# Minibinder variants against a DUF35 domain-containing protein

The target was a DUF35 domain-containing protein from Bdellovibrionota.

Target sequence: MNKEIYERLENLAFKETIPFCYSCYKYAPTGRCKTCFSDDLMRHLEGVGVEFGTGWVIKALLEECLEQPDFEEIFEQSIDDCYGEEVRVGWLTLNPAQIIKNEDPISWEMAKSEYIDSLVEDGEIFEFSGNYYWVNEIEALLVESEAS

Starting minibinder: GPRPFDAEVEAVIEYYAAFARRLGLSDDRIYADLRPPVLEVISKFVPSEEDAEQVVKIILENVVRAEREAARQ

In silico complex, binder last:
């Protein structure tokens, strides 16, 4: 799953960029510089820049096209699903997630981090270069881009 | 490898970036402020106007990307 997604993102990165000769500072669309004949080329992503490799292109494309999950909101929902949205304490009706968050914020952050890790392990989110994205949103982006 | 304009372009960018970073300028403002002085430098080394403008465009794309990355950290 993650390997397939990475390979498709890399193919998109090649499709969206033009080989660029850093030494001559010219496009080399055939994959070889016409001036110095180098085939050790950077890639130019229009509006973003030039660099060696494809990882930075993938990062730029994901950041441009997708938003990262709101992990605070998602984690709160998971706690609501687990413990319910309401608990009674005398005459009070309280939200368990907010109680836990307010009373033990250190454990809240640790549990949230563990929850995020589980989403990665389960293949629901994709981690790339310190950012996170829903796999289904990456797949939608890829399908749309590949149809073009 | 080093191109003939790299040192002079870097000097222009470094001077401006220290100023722009403190003010939190937009990408468009960074482009607008840097384009004339960078183009002036590039034009000394790249005689074709079309080629010089392409070089300037790519240099400034990298500057804006670098400033965006710096702002995130």
């Amino acid at each position: 799953m993650n390997k397939e997604i990475y390979e498709r993102l890399e193919n998109l990165a090649f499709k969206e960029t033009i080989p660029f000769c850093y030494s001559c500072y010219k496009y080399a669309p055939t994959g070889r510089c016409k001036t110095c004949f180098s085939d050790d080329l950077m890639r130019h992503l229009e509006g973003v820049g030039v660099e060696f490799g494809t990882g930075w292109v993938i990062k730029a494309l994901l950041e441009e096209c997708l938003e990262q999950p709101d992990f605070e909101e998602i984690f709160e929902q998971s706690i609501d699903d687990c413990y319910g949205e309401e608990v009674r304490v005398g005459w009070l009706t309280l939200n368990p997630a907010q109680i836990i968050k307010n009373e033990d914020p250190i454990s809240w952050e640790m549990a949230k981090s563990e929850y995020i890790d589980s989403l990665v392990e389960d293949g629901e989110i994709f981690e790339f270069s310190g950012n996170y994205y829903w796999v289904n949103e990456i797949e939608a982006l890829l399908v749309e881009s590949e149809a073009s | 490898g080093p191109r003939p304009f790299d040192a002079e372009v870097e000097a222009v960018i470094e001077y401006y970036a220290a100023f722009a970073r403190r003010l939190g300028l937009s990408d468009d403002r960074i482009y607008a402020d840097l384009r004339p002085p960078v183009l002036e430098v590039i034009s000394k080394f790249v005689p074709s106007e079309e080629d010089a403008e392409q070089v300037v465009k790519i240099i400034l794309e990298n500057v804006v990307r670098a400033e965006r990355e710096a702002a995130r950290q």

Every structure and outcome here reflects a computed view of the interface, not a laboratory measurement.

## Charged residues on helix 3

The first mutant was R65Y+E69D, and relative to the starting design its predicted binding deteriorated sharply. Binder Arg65 had lain against target Val48 and Trp56 and formed a salt bridge with target Glu51, while binder Glu69 had no stable contact. The mutant could not be placed reliably. Tyrosine cannot supply arginine's charge, a plausible cause, although the two mutations were not separated.

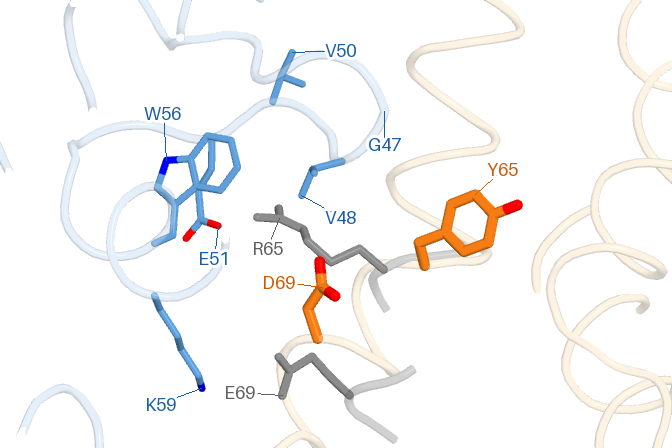
R65Y+E69D laid onto the earlier pose, with old side chains in gray, new ones in orange and target residues, including Val48, Glu51, Trp56 and Lys59, in blue. In every panel, a dashed line is a polar contact in that particular model; the description keeps to bonds found in a majority of the models.

Relative to the incumbent (the best design so far, here still the start), K57R+R65V made the modelled interaction much weaker. No dependable binding mode emerged. Arginine could in principle preserve the salt bridge from binder Lys57 to target Glu46, so suspicion fell on the short, uncharged valine at position 65.

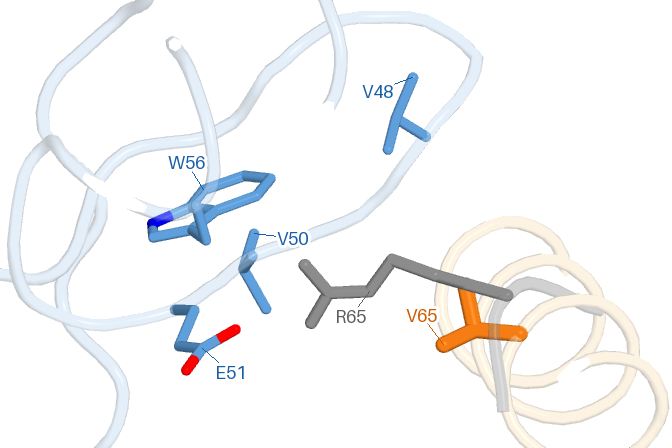
R65V laid onto the earlier pose, beside target Val48, Val50, Glu51 and Trp56.

## The N-terminal loop and contacts around target Tyr25

Mutant R3H+I59V behaved in the prediction as a greatly improved binder. In the binder's N-terminal loop, His3 kept Arg3's packing against target Tyr22 and Tyr25, but hydrogen-bonded to the backbone of Tyr22 instead of its side chain. On helix 3, Val59 touched target Tyr25 as isoleucine had.

Elsewhere, binder Pro2 met target Tyr22, binder Phe5 met target Tyr25 and binder Asp51 paired with target Lys26, while binder Ile58 left target Tyr27. The compact histidine may have let the loop settle against the tyrosines, but neither mutation was tested alone. This mutant became the incumbent.

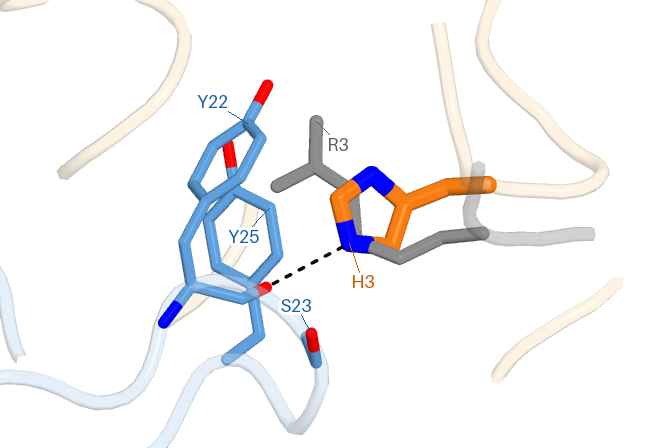
R3H beside target Tyr22, Ser23 and Tyr25.

Once D51E was introduced on helix 3, the design became a far weaker predicted binder. Binder Asp51 had formed a salt bridge with target Lys26, whereas the mutant had no trustworthy pose. Glutamate keeps the charge and adds only a methylene group, so the contacts did not explain a loss this large.

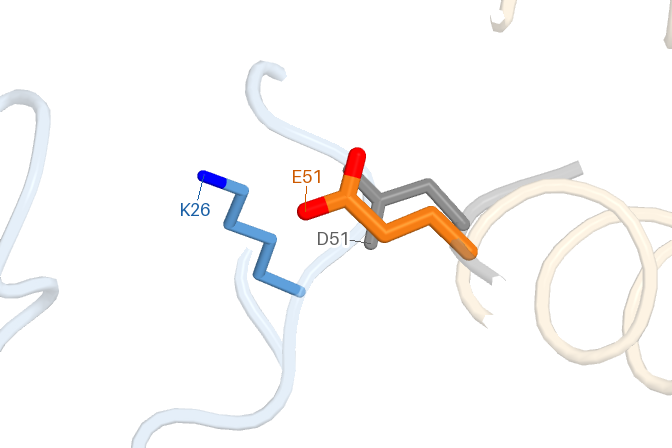
D51E beside target Lys26.

Predicted affinity after H3L+E69D was greatly reduced. Binder His3 had bonded to the backbone of target Tyr22, and binder Glu69 had only grazed target Lys59. Leucine's side chain cannot form hydrogen bonds, which may have mattered, but the mutant's placement was uncertain and E69D could have contributed.

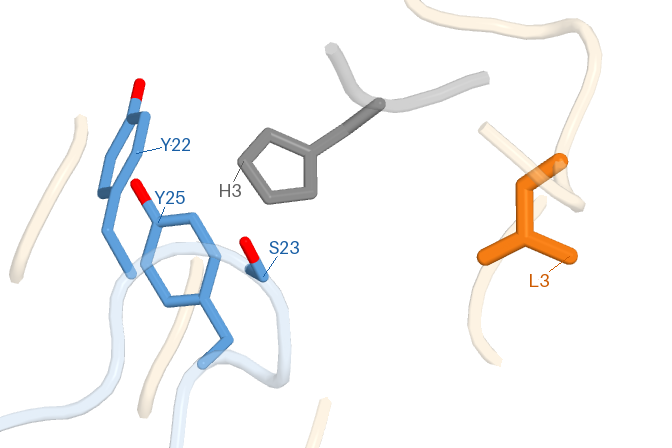
H3L laid onto the earlier pose, beside target Tyr22, Ser23 and Tyr25.

## The hydrophobic center of helix 3

With I58T, computed binding deteriorated steeply relative to the incumbent. Binder Ile58 had nestled among target Phe20, Tyr25, His44 and Val50, and the mutant gave no convincing complex. Threonine is also β-branched, but being smaller and polar, it probably suited this largely nonpolar patch poorly.

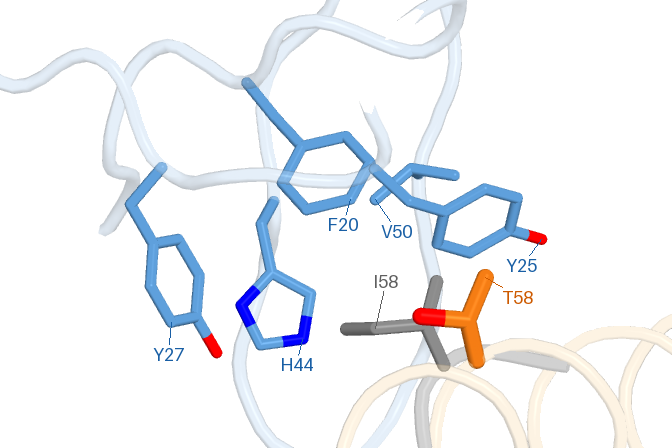
I58T laid onto the earlier pose, among target Phe20, Tyr25, Tyr27, His44 and Val50.

Compared with the incumbent, K57H+I58P made the predicted interaction far weaker. The mutant's position on the target was unresolved. Histidine is shorter than lysine and mostly neutral, making it a poor partner for target Glu46. Proline removes isoleucine's packing surface and tends to break a helix, so either mutation could have been responsible.

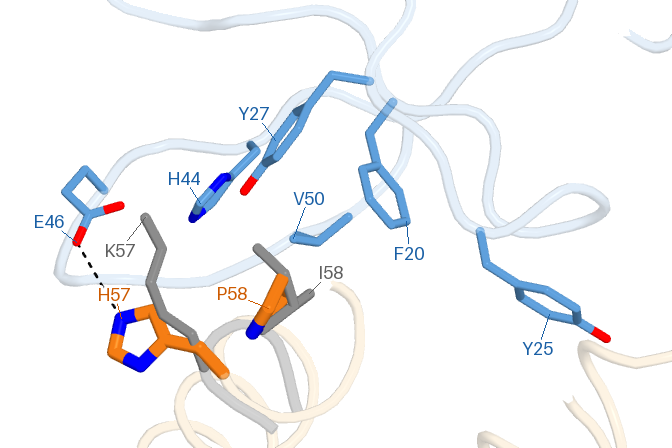
K57H+I58P with target Phe20, Tyr25, Tyr27, His44, Glu46 and Val50.

## Helix 1

Mutant F5W behaved as an improved binder in the model. On helix 1, Trp5 rested against target Tyr25 just as phenylalanine had, and its larger ring probably covered the tyrosine more fully. Binder Ile58 regained target Tyr27. The salt bridge from binder Asp51 to target Lys26 disappeared, suggesting that it was dispensable. F5W was carried forward.

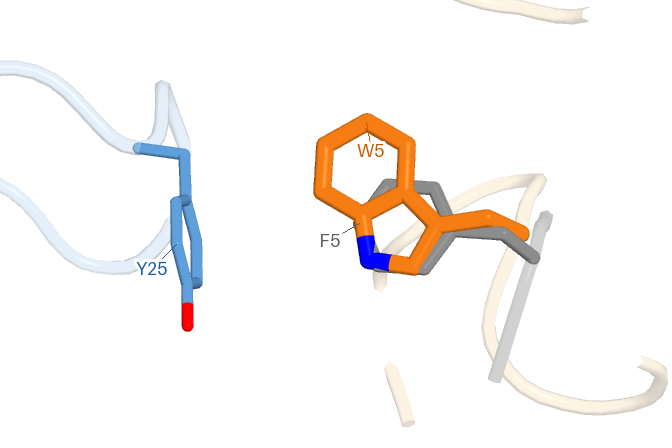
F5W beside target Tyr25.

Once Y15P was introduced, the design became a weaker predicted binder. Neither residue at position 15 made steady contact with the target, yet binder Pro2 and His3 lost their hold on target Tyr22. Binder Lys44 met that tyrosine instead, and binder Val41 and Phe45 reached target Tyr25. Proline may have distorted helix 1 and displaced the preceding loop. The mutation was not kept.

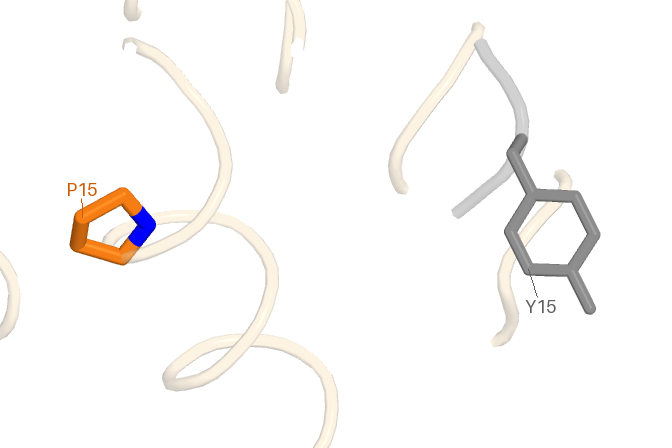
Y15P with the old binder laid onto the new pose and no target residue near enough to draw.

## Helix 3 along the target's strands

Modelled affinity after E61D was greatly reduced. Like Glu61, binder Asp61 hydrogen-bonded to target His44 and to the backbone of target Gly47, and packed against that glycine. It even avoided the nearby like charge of target Glu46. The contacts therefore did not account for the loss, though the shorter side chain might have made the same bonds with poorer geometry.

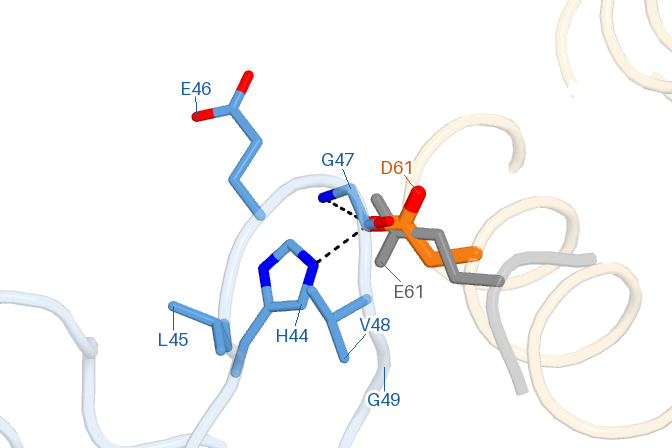
E61D beside target His44 through Gly49.

For I13V+V59I, predicted binding improved relative to the incumbent. Position 13 on helix 1 had no steady target contact before or after. Position 59 returned to its starting isoleucine and still touched target Tyr25, while binder Ile58 lost contact with target His44.

The larger side chain may have fitted Tyr25 better, or Val13 may have adjusted the binder's own packing, and the pair left this open. Both mutations joined His3 and Trp5 in the new incumbent.

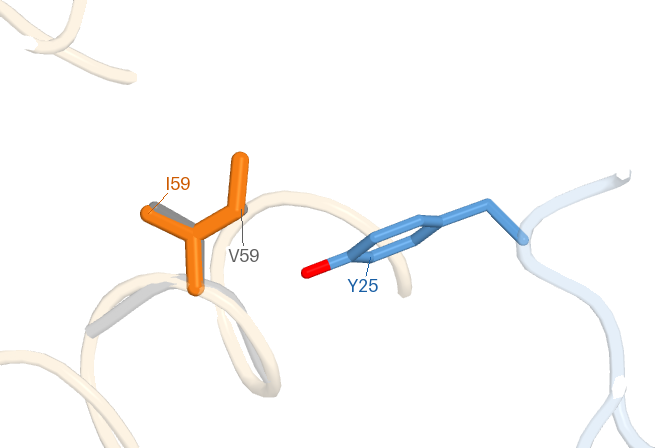
V59I beside target Tyr25.

## The polar contacts of helix 3

Against this incumbent, W5Y+R65N made the computed interaction much weaker. No reliable pose was found. Tyrosine offered target Tyr25 a smaller ring than binder Trp5 had, and asparagine lacked the length and charge with which binder Arg65 had engaged target Val48, Trp56 and Glu51. Both changes may have been costly.

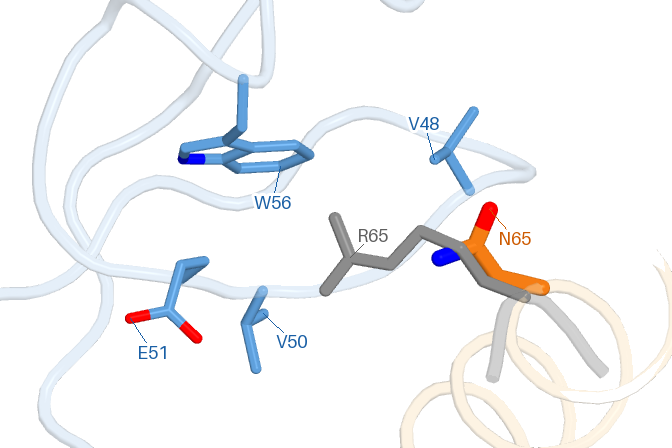
R65N beside target Val48, Val50, Glu51 and Trp56.

Mutant E61R+R72E was predicted to be a severely compromised binder. It reversed two charges and could not be positioned with confidence. Arginine at binder position 61 probably disrupted the hydrogen bonds to target His44 and Gly47, despite complementing the charge of target Glu46. Glutamate at position 72 would be expected to repel target Glu63, the former salt-bridge partner of binder Arg72.

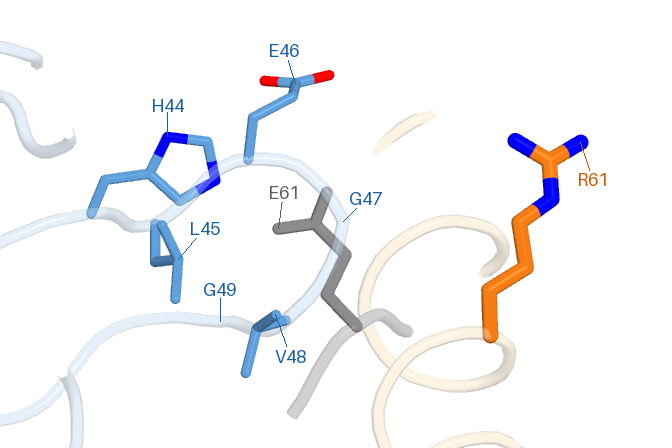
E61R laid onto the earlier pose, beside target His44 through Gly49.

Once H3R+R65H was introduced, the design became a much weaker binder in the model. Binder Arg3 kept the packing against both target tyrosines and bonded to the backbone and side chain of Tyr22. Binder Pro2 lost that tyrosine, while binder Ile58 regained target His44.

Binder His65 still touched target Val48 but no longer engaged Trp56 or Glu51. Those losses seemed the likelier cause, consistent with the other replacements of Arg65, although none of them was made alone.

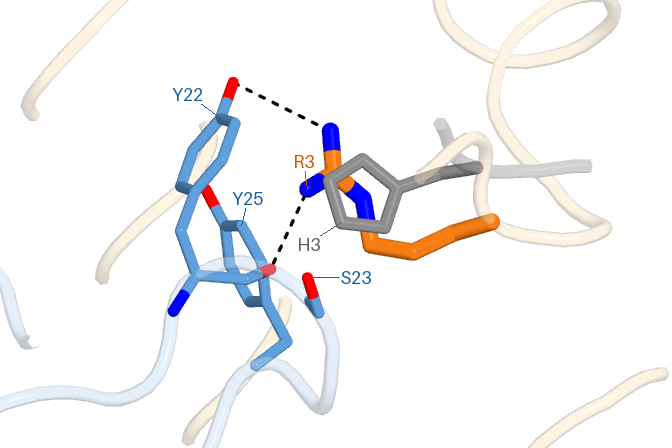
H3R beside target Tyr22, Ser23 and Tyr25.

Expected affinity after E61A+N62Y was sharply reduced. Binder Asn62 had sat against target Gly49 and hydrogen-bonded to the backbone of target Val50. Tyrosine was probably too bulky for so close an approach, and alanine could not make the hydrogen bonds of binder Glu61. The mutant gave no credible complex in which to check either idea.

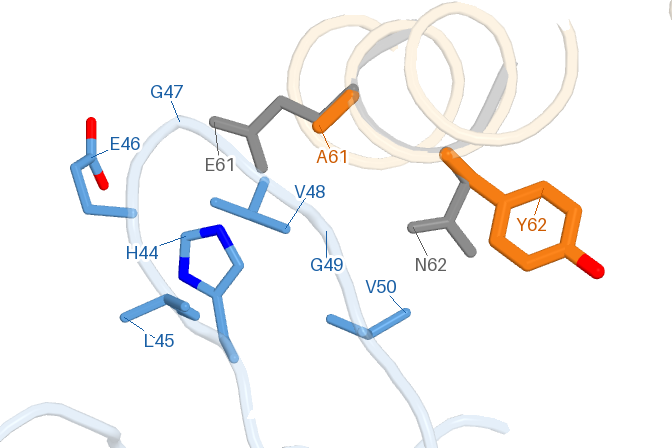
E61A+N62Y laid onto the earlier pose, beside target His44 through Val50.

## The patch around target Phe20 and Val50

With I58L, predicted binding deteriorated greatly relative to the incumbent. Binder Leu58 kept target Phe20 and Tyr25 and picked up His44, but lost Tyr27 and Val50. Binder Asn62 now packed against target Val50, and binder Ile59 came away from target Tyr25. Because leucine and isoleucine are isomers, the result suggested that this patch depended on side-chain shape as well as hydrophobicity.

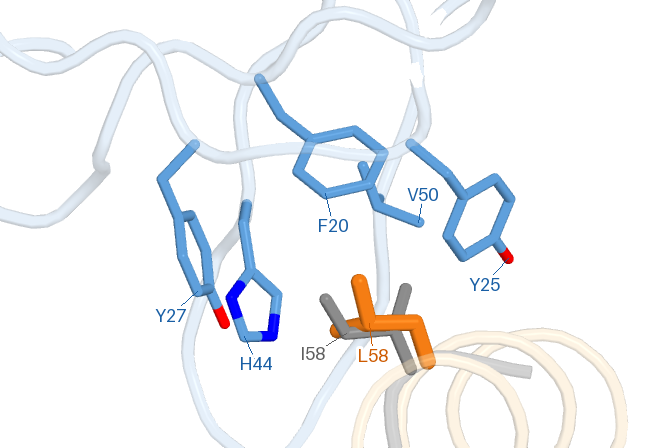
I58L among target Phe20, Tyr25, Tyr27, His44 and Val50.

Relative to the incumbent, V55L+N62I made the modelled interaction far weaker. The binding mode was left uncertain. Isoleucine's side chain could not replace the hydrogen bond from binder Asn62 to the target Val50 backbone, and leucine may have crowded target Tyr25 where binder Val55 had fitted.

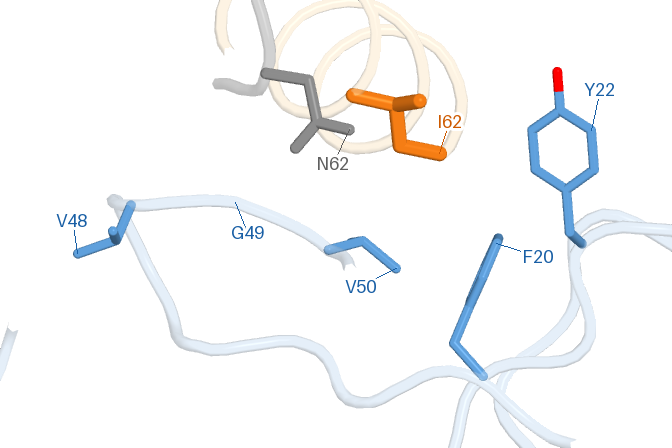
N62I near target Phe20, Tyr22, Val48, Gly49 and Val50.

Mutant W5F+I58W behaved as a heavily compromised binder in the prediction. It gave no well-defined pose. Reverting to Phe5 undid an earlier gain beside target Tyr25, but designs with that phenylalanine had still formed an interface. The larger problem was probably tryptophan's bulk in the space that binder Ile58 had filled.

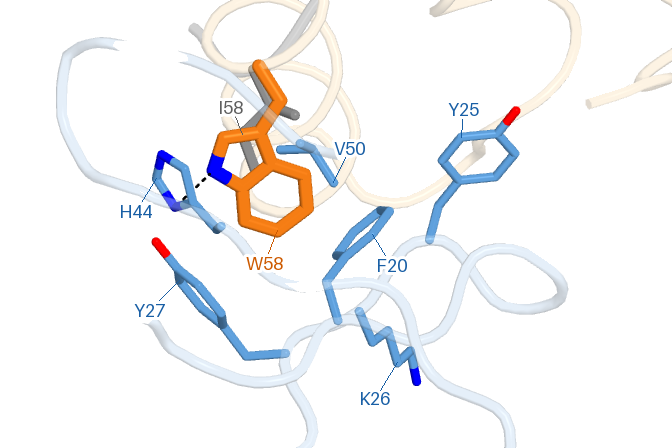
I58W among target Phe20, Tyr25, Lys26, Tyr27, His44 and Val50.

Once I58Y was introduced, the design became a far weaker predicted binder. Binder Ile58 had fitted against target Phe20, Tyr25, Tyr27 and Val50, whereas the mutant could not be reliably placed. Despite the aromatic surroundings, a long, flat ring with a hydroxyl group apparently did not suit the site.

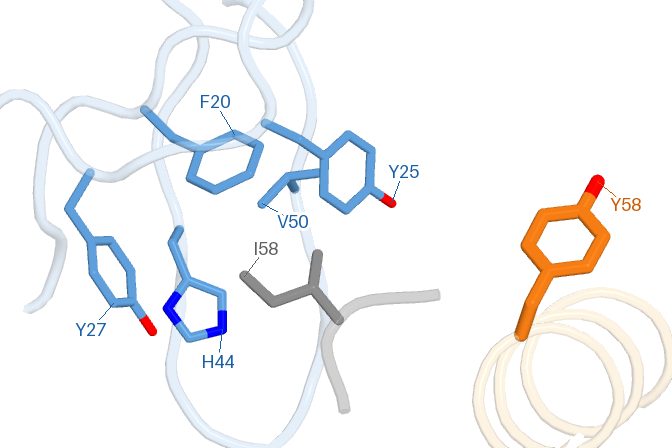
I58Y laid onto the earlier pose, among target Phe20, Tyr25, Tyr27, His44 and Val50.

## The whole interface

The best design overall carried R3H+F5W+I13V, with position 59 back at isoleucine. Its interface was modelled with confidence, and its predicted binding was far better than that of the start.

Best design: GPHPWDAEVEAVVEYYAAFARRLGLSDDRIYADLRPPVLEVISKFVPSEEDAEQVVKIILENVVRAEREAARQ

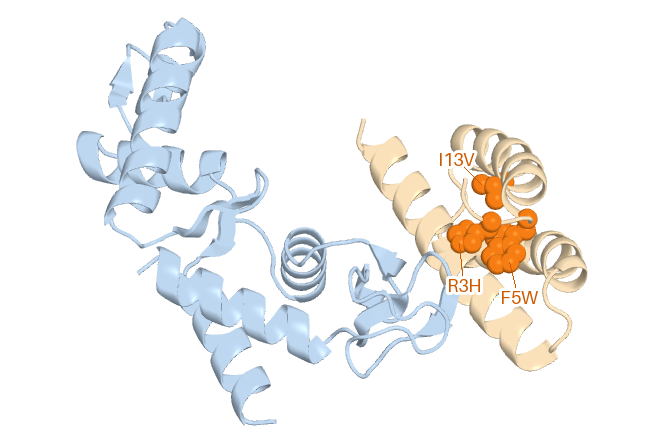
The final complex, with the target in pale blue, the binder in pale orange and the side chains changed by R3H+F5W+I13V as orange spheres.

The predictions favored an interface carried by binder helix 3 and centered on isoleucine at position 58, where polar, aromatic and differently branched replacements all fared much worse. Around it, aliphatic Val55 and Ile59 covered target Tyr25, and binder Gln54 lay against target Tyr27. Near the binder's N terminus, tryptophan was preferred to phenylalanine at position 5. The best design also had a hydrogen-bonding histidine at position 3 beside target Tyr22, and valine at position 13, though neither benefit was isolated.

The favored polar side chains had a particular reach as well as a particular charge: glutamate at binder position 61 for target His44 and Gly47, and aspartate at binder position 51. Paired mutations supported, less directly, keeping binder Asn62 for the target Val50 backbone, binder Arg65 for target Val48, Trp56 and Glu51, and positive charges at binder positions 57 and 72 for target Glu46 and Glu63. The predictions argued against proline within the helices, charge reversals along helix 3, bulky rings at positions 58 and 62, and assuming that a conservative swap such as I58L, E61D or D51E would be harmless.